Engineer: The target is a Crp/Fnr family transcriptional regulator from Bacteroidales: MSIQFDIAKQIIAETCPNRKLKLENICLFADIIQPKKYQKGDIILNEGDICNCLFYIEKGFIRQHYLKHDKDVIEHLACEKDVVWCIDSYFNREPTHLMMDAVENSVLWEISRDIMEELSDANGDIVLCGLACSHLFVQ

The starting design is an 82-residue minibinder: MSRIWRGLRIYLYYDDESGRYYAALEADSLEILMEAIRFMADNLSDEDRREFTRSMRVKSVIIGGKEKYFLIIPAKFLYILQ

Predicted starting complex, target first:
Amino acid sequence: MSIQFDIAKQIIAETCPNRKLKLENICLFADIIQPKKYQKGDIILNEGDICNCLFYIEKGFIRQHYLKHDKDVIEHLACEKDVVWCIDSYFNREPTHLMMDAVENSVLWEISRDIMEELSDANGDIVLCGLACSHLFVQ
Amino acid sequence: MSRIWRGLRIYLYYDDESGRYYAALEADSLEILMEAIRFMADNLSDEDRREFTRSMRVKSVIIGGKEKYFLIIPAKFLYILQ
């Protein structure tokens, strides 16, 4: 099995643990996830950016943080098997106040919201494709 | 009460509002805290790891002119740190 298929299964297990998807839909999901490497200190998402992706951590450590009165405040730390995102920015399509950066060399898999929506529409079973991501939304 | 685990000082406390015990893991550096987070994630079942990830909180404060980092978790996860 390909690394993309294995990662797709891991993401589904983390986001939709009670949902069994057809093999066909897992393969379609695997085709849309994108790997990206980050070096320690790399910025993944700046303040004011719009968060259009979910990020699955295959390896490394990600920090979510913001500035409050010139003080750098850690909001969250995430490592392998975690899914991270700037939830308000993601769902509202608005600029984020949270920043995301790599605090270790990291390998993330990006899952585009817009590409998932296109894939769901094109394949006619929006319930199956939508459920791969809707578990994260309902939480 | 406190104990030491791999460079972290562990404080146990009871939160009256939630009715639950929590642990605060104090580290002198972010790297020490990150090692603890990864260690717990690697040694928990997948179900417990998801709960750990959702329930953990990270804080930093200046104490005595030095920045200290705290990982705050439900006390039920402390068994991993033996």

Where do they meet?

Analyst: The binder's first helix lays M34, I37 and R38 against target F61, with R38 also pairing with target E80 and E104. Its second helix sets R49 and R50 against target E14, while strand residues V58 and Y69 cover target I74. All structures and binding effects here are computed predictions, not measurements.

Engineer: In the first round, does R57E/V58A improve recognition of the target?

Analyst: No, predicted recognition is about the same, so the starting design stays. Binder strand position 57 makes no steady contact with either side chain. The smaller A58 keeps target L77 but loses I74, which binder S60 picks up, perhaps compensating.

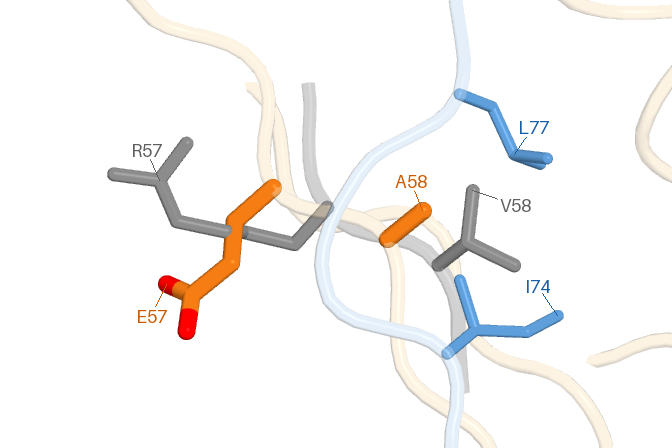
V58A and R57E near target I74 and L77, with old side chains gray, new ones orange and target residues blue. Each close-up shows one of several predicted models, with close polar atoms joined by dashes; the text follows the consensus of the predictions, so the two can differ.

Engineer: Would you expect T53S/V58A to loosen the binder's hold?

Analyst: Yes, the modelled hold loosens. S53, in the second helix, keeps threonine's hydrogen bond to target D82, and new backbone bonds reach target H76 and E75. But A58 again loses target I74, this time without S60 stepping in, which may be the cost.

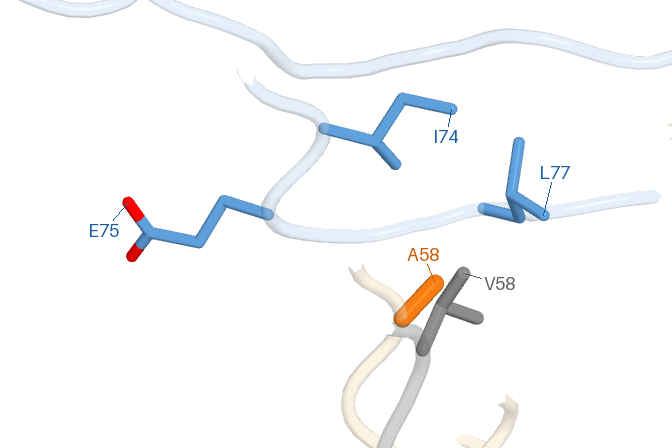
V58A with target I74, E75 and L77.

Engineer: True or false: A41K/S60T makes it a weaker binder.

Analyst: False, it is predicted to bind more strongly, and becomes the best design so far. In the first helix, A41 only grazes target C79. Lysine packs against it, hydrogen-bonds to the backbone of target C79 and E80, and forms a salt bridge with target D82. A long, positive side chain plausibly suits this acidic patch, though T60, brushing target I74 from its strand, may contribute.

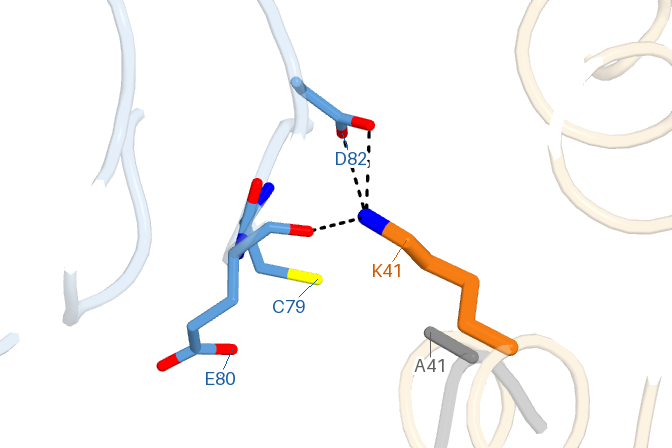
A41K with target C79, E80 and D82.

Engineer: After M34G/E67Y, does it bind more or less avidly?

Analyst: Less avidly, the prediction suggests. M34 fits against target F61, V103 and E104, whereas glycine scarcely reaches F61 and tends to destabilize helices. Those losses probably outweigh the packing and backbone hydrogen bond that the binder's new strand residue Y67 makes with target D72.

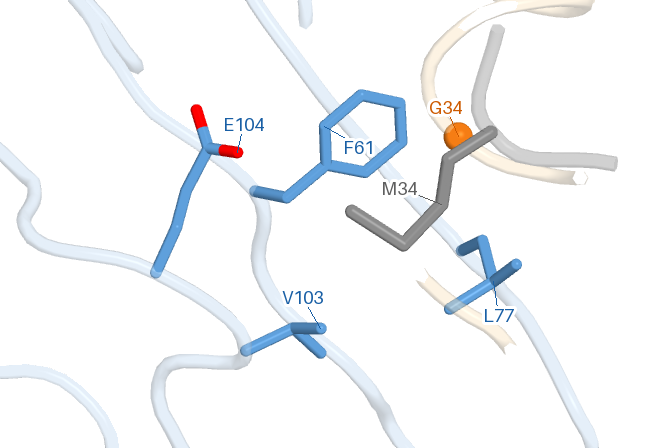
M34G with target F61, L77, V103 and E104.

Engineer: Tell me what K41A/R50M does to affinity.

Analyst: It lowers predicted affinity sharply. A41 gives up the lysine's bonds to target C79, E80 and D82. M50 still touches target P17 but cannot reproduce arginine's salt bridge to E14 or hydrogen bond to the A13 backbone. Both helices lose a positive charge, so either loss could be responsible.

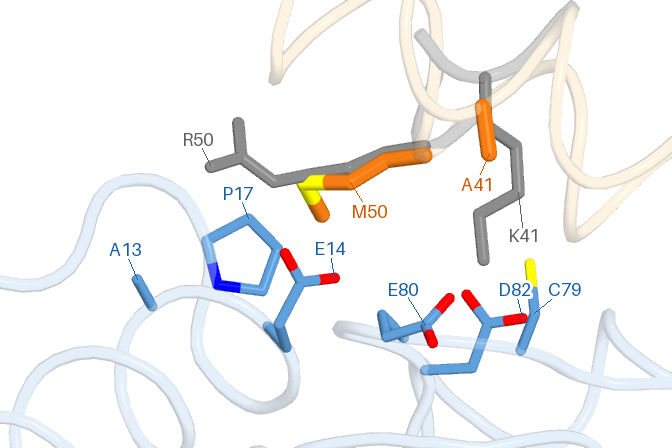
R50M and K41A with target A13, E14, P17, C79, E80 and D82.

Engineer: What happens to binding in the R50K/T60V variant?

Analyst: Predicted binding goes down. K50 keeps the bond to target A13 but loses the E14 salt bridge and P17 contact. V60 packs more fully against target I74, while binder L30 slips off it. Neither substitution can be singled out.

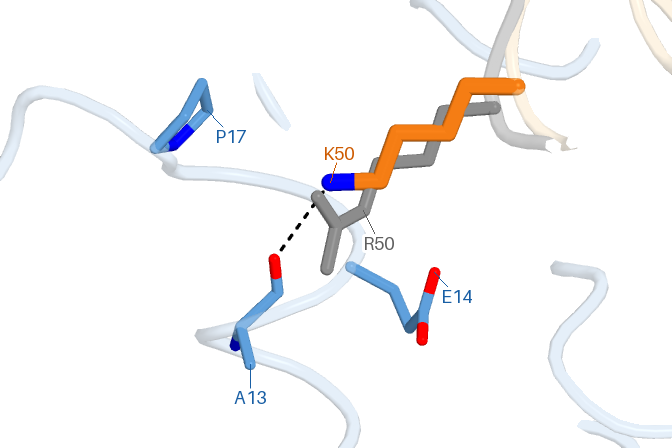
R50K with target A13, E14 and P17.

Engineer: Does T53I/M56P improve recognition?

Analyst: No, modelled recognition worsens greatly. Both binder positions have only glancing contacts around target H76, before and after, so their contacts explain little. Proline may distort the loop following the second helix, and binder R49 does lose its packing against target K81.

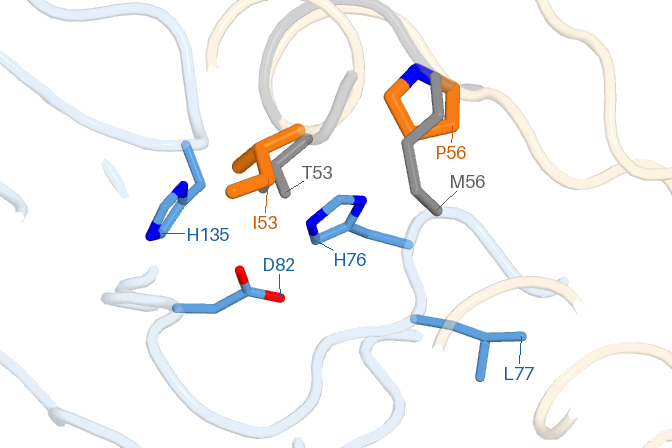
T53I and M56P with target H76, L77, D82 and H135.

Engineer: Would you expect M34F/R38Q to loosen the hold?

Analyst: Yes, drastically in the prediction, which finds no reliable binding arrangement. Glutamine lacks the charge that pairs R38 with target E80 and E104, and rigid phenylalanine may not fit where flexible M34 lies against target F61. Both explanations are inferred from the earlier structure.

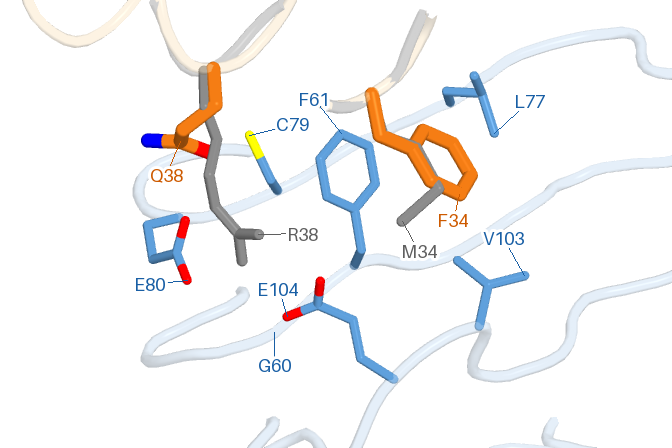
M34F and R38Q laid onto the earlier design's pose, with target G60, F61, E80, V103 and E104 among the residues drawn.

Engineer: True or false: R50H/M56Y weakens binding.

Analyst: True, it is predicted to be far weaker. H50, shorter and mostly neutral, hydrogen-bonds to target E14 but loses the salt bridge and the contacts with A13 and P17. In the loop, Y56 gains packing on target H76 and a bond to the L77 backbone, apparently without making up the difference.

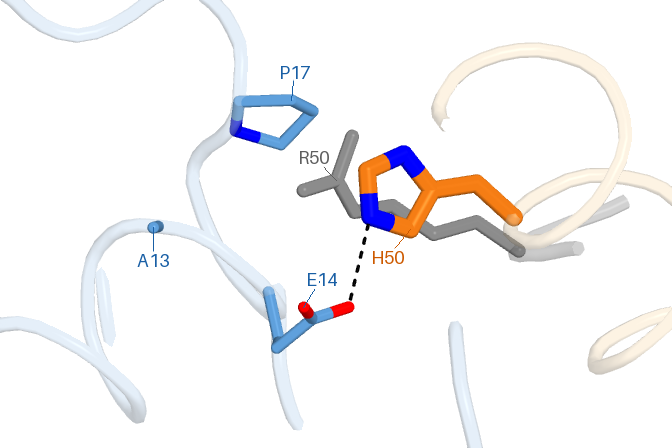
R50H with target A13, E14 and P17.

Engineer: After L33F/R38M, does it bind more or less avidly?

Analyst: Much less avidly in the model, and the binder shifts position. F33, in the first helix, reaches target I74. M38 packs against target F61, V103 and E104 but loses arginine's salt bridges and its bond to the target's G60 backbone. Binder K41 moves toward target E104, suggesting that packing alone leaves this acidic patch unsatisfied.

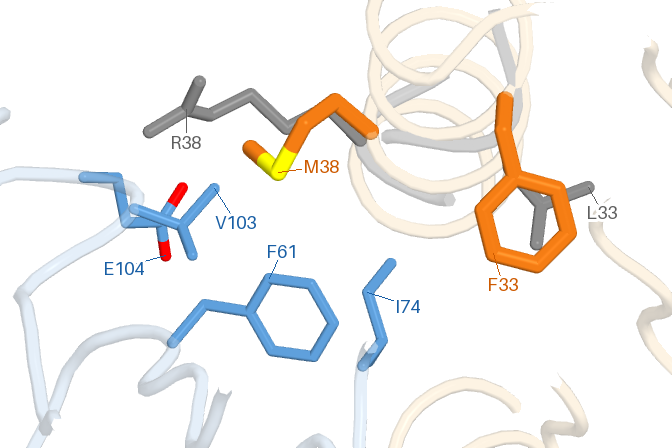
R38M and L33F, with the old binder laid onto the new pose, beside target F61, I74, V103 and E104.

Engineer: Tell me what L12P/T53S does to affinity.

Analyst: It raises predicted affinity, giving a new best design so far. S53 hydrogen-bonds to target D82, which T53 only skims in the preceding design. Binder strand position 12 has no steady target contact either way. The bond may help, but T53S also appears in a losing pair, so it cannot take sole credit.

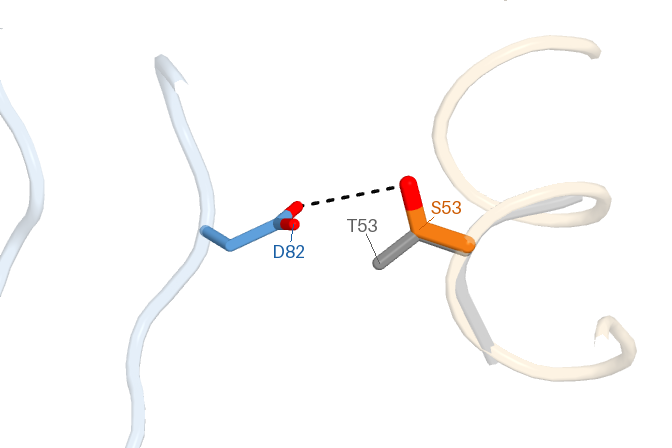
T53S with target D82.

Engineer: What happens to binding in the I32L/V61E variant?

Analyst: Predicted binding goes up, and this becomes the best design so far. Neither binder position 32, in the first helix, nor 61, on a strand, steadily touches the target before or after, so contacts do not explain the gain.

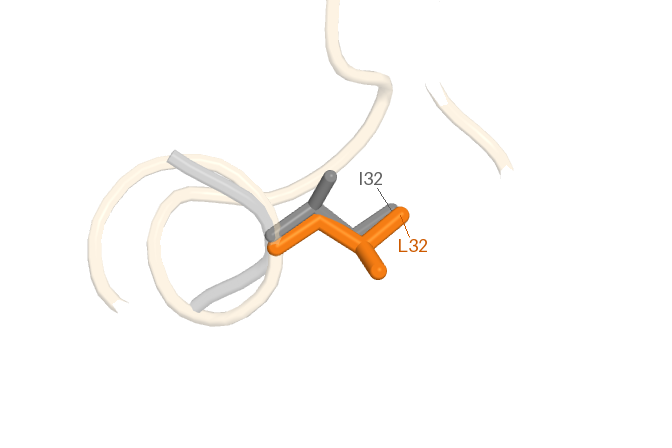
I32L, with no target residue close enough to draw.

Engineer: Does R50K/Y69L improve recognition?

Analyst: No, predicted recognition is essentially unaffected. L69 covers target I74 as tyrosine does. K50 again keeps the bond to target A13 without the E14 salt bridge, so that bridge seems dispensable here, perhaps offset by new packing from binder L30, L33 and R54.

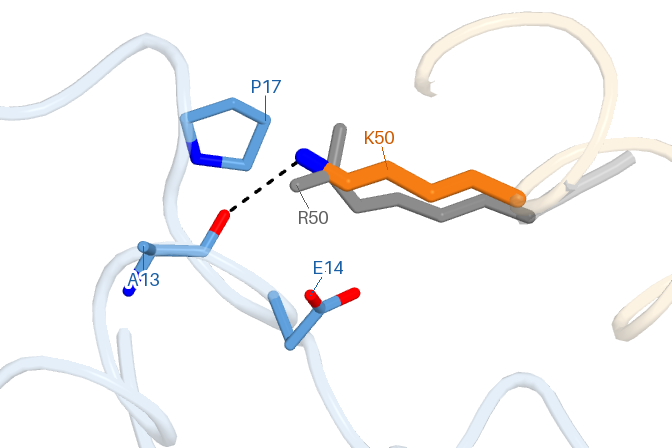
R50K with target A13, E14 and P17.

Engineer: Would you expect K41E/R49Y to loosen the hold?

Analyst: Yes, the predicted hold loosens severely, leaving no dependable pose. E41 would bring a negative charge toward target E80 and D82, inviting repulsion. Y49 would remove arginine's unfavorable charge near target K81, but also its salt bridge to target E14.

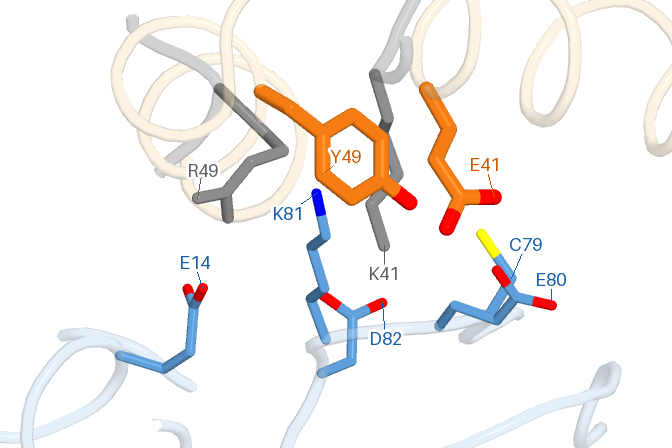
K41E and R49Y with target E14, C79, E80, K81 and D82.

Engineer: True or false: S55T/I80V weakens binding.

Analyst: False, computed binding barely shifts. These are conservative substitutions in the binder's second and third helices, with no steady target contacts before or after.

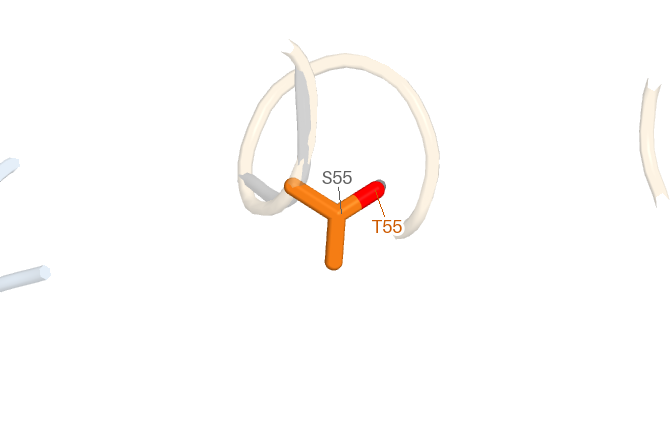
S55T, with no target residue close enough to draw.

Engineer: After R57N/E67D, does it bind more or less avidly?

Analyst: Apparently neither, as predicted binding looks unchanged. Binder position 57 again has no steady partner, and the shorter D67 gives up only a faint contact with target D72.

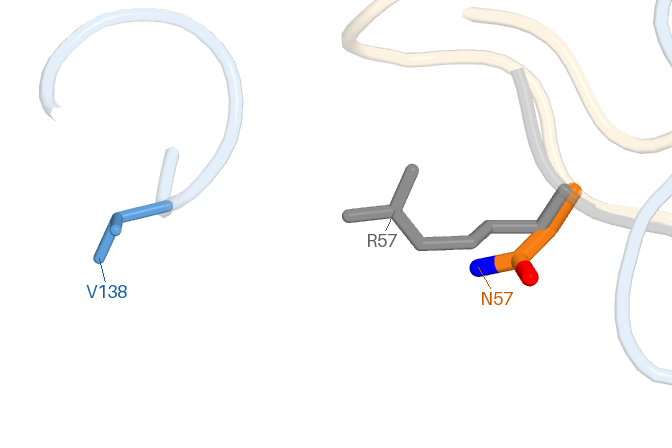
R57N with target V138.

Engineer: Tell me what E31D/E47D does to affinity.

Analyst: It leaves predicted affinity about where it is. These residues, in the binder's first and second helices, shorten but keep their charge, and neither engages the target steadily in either form.

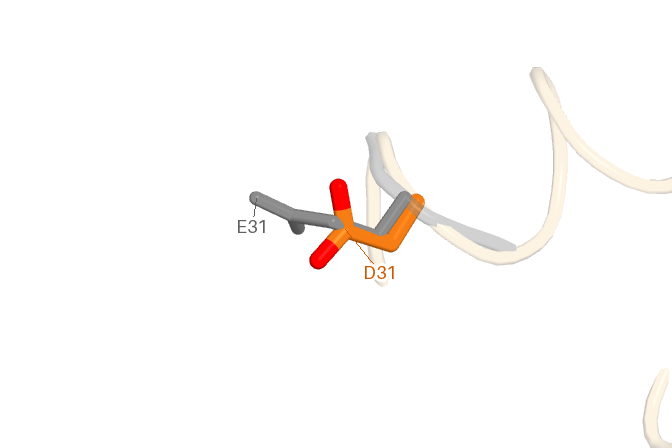
E31D, with no target residue close enough to draw.

Engineer: What happens to binding in the K41S/M56V variant?

Analyst: Predicted binding falls steeply, and no convincing pose emerges. Serine has neither the reach nor the charge for lysine's bonds to target C79, E80 and D82. M56 only brushes target L77, making position 41 the likelier cause, although valine could alter the loop.

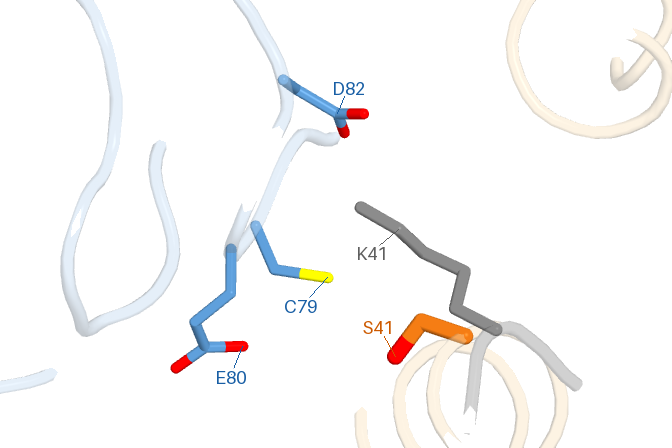
K41S laid onto the earlier design's pose, with target C79, E80 and D82.

Engineer: Which design comes out best overall?

Analyst: The one carrying L12P/I32L/A41K/T53S/S60T/V61E. It has a confidently modelled interface and is predicted to bind far better than the starting design: MSRIWRGLRIYPYYDDESGRYYAALEADSLELLMEAIRFMKDNLSDEDRREFSRSMRVKTEIIGGKEKYFLIIPAKFLYILQ

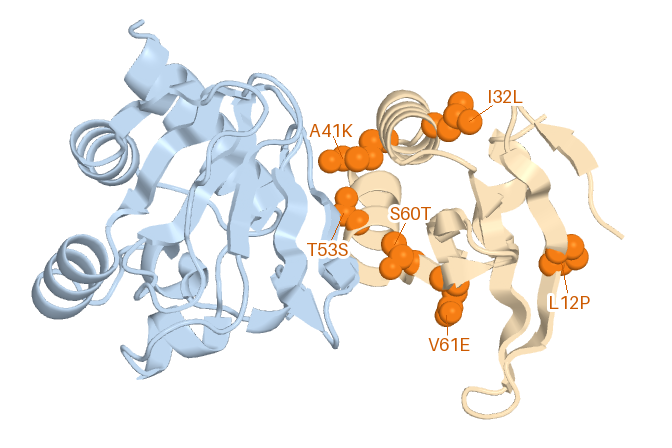
The final complex, with the target pale blue, the binder pale orange and side chains that differ from the start as orange spheres.

Engineer: So what does this target want from a binder?

Analyst: The predictions favor long, positive side chains facing its acidic residues: binder R38 against target E80 and E104, K41 against D82 and the nearby backbone, and R49 and R50 against E14. Lysine at 50 is tolerated in one of its two pairings, and a small hydroxyl at 53 can bond to target D82.

They also favor hydrophobic cover, with binder M34 and I37 on target F61, and binder L30, V58, T60 and Y69 around target I74 and L77. Binder positions 31, 47, 55, 57 and 80 accept the substitutions tried.

Because substitutions come in pairs, individual blame is uncertain. Still, the predictions argue against removing the positive charge at binder positions 38, 41 or 50, placing an acid at 41, putting glycine or phenylalanine at 34, or introducing proline at 56.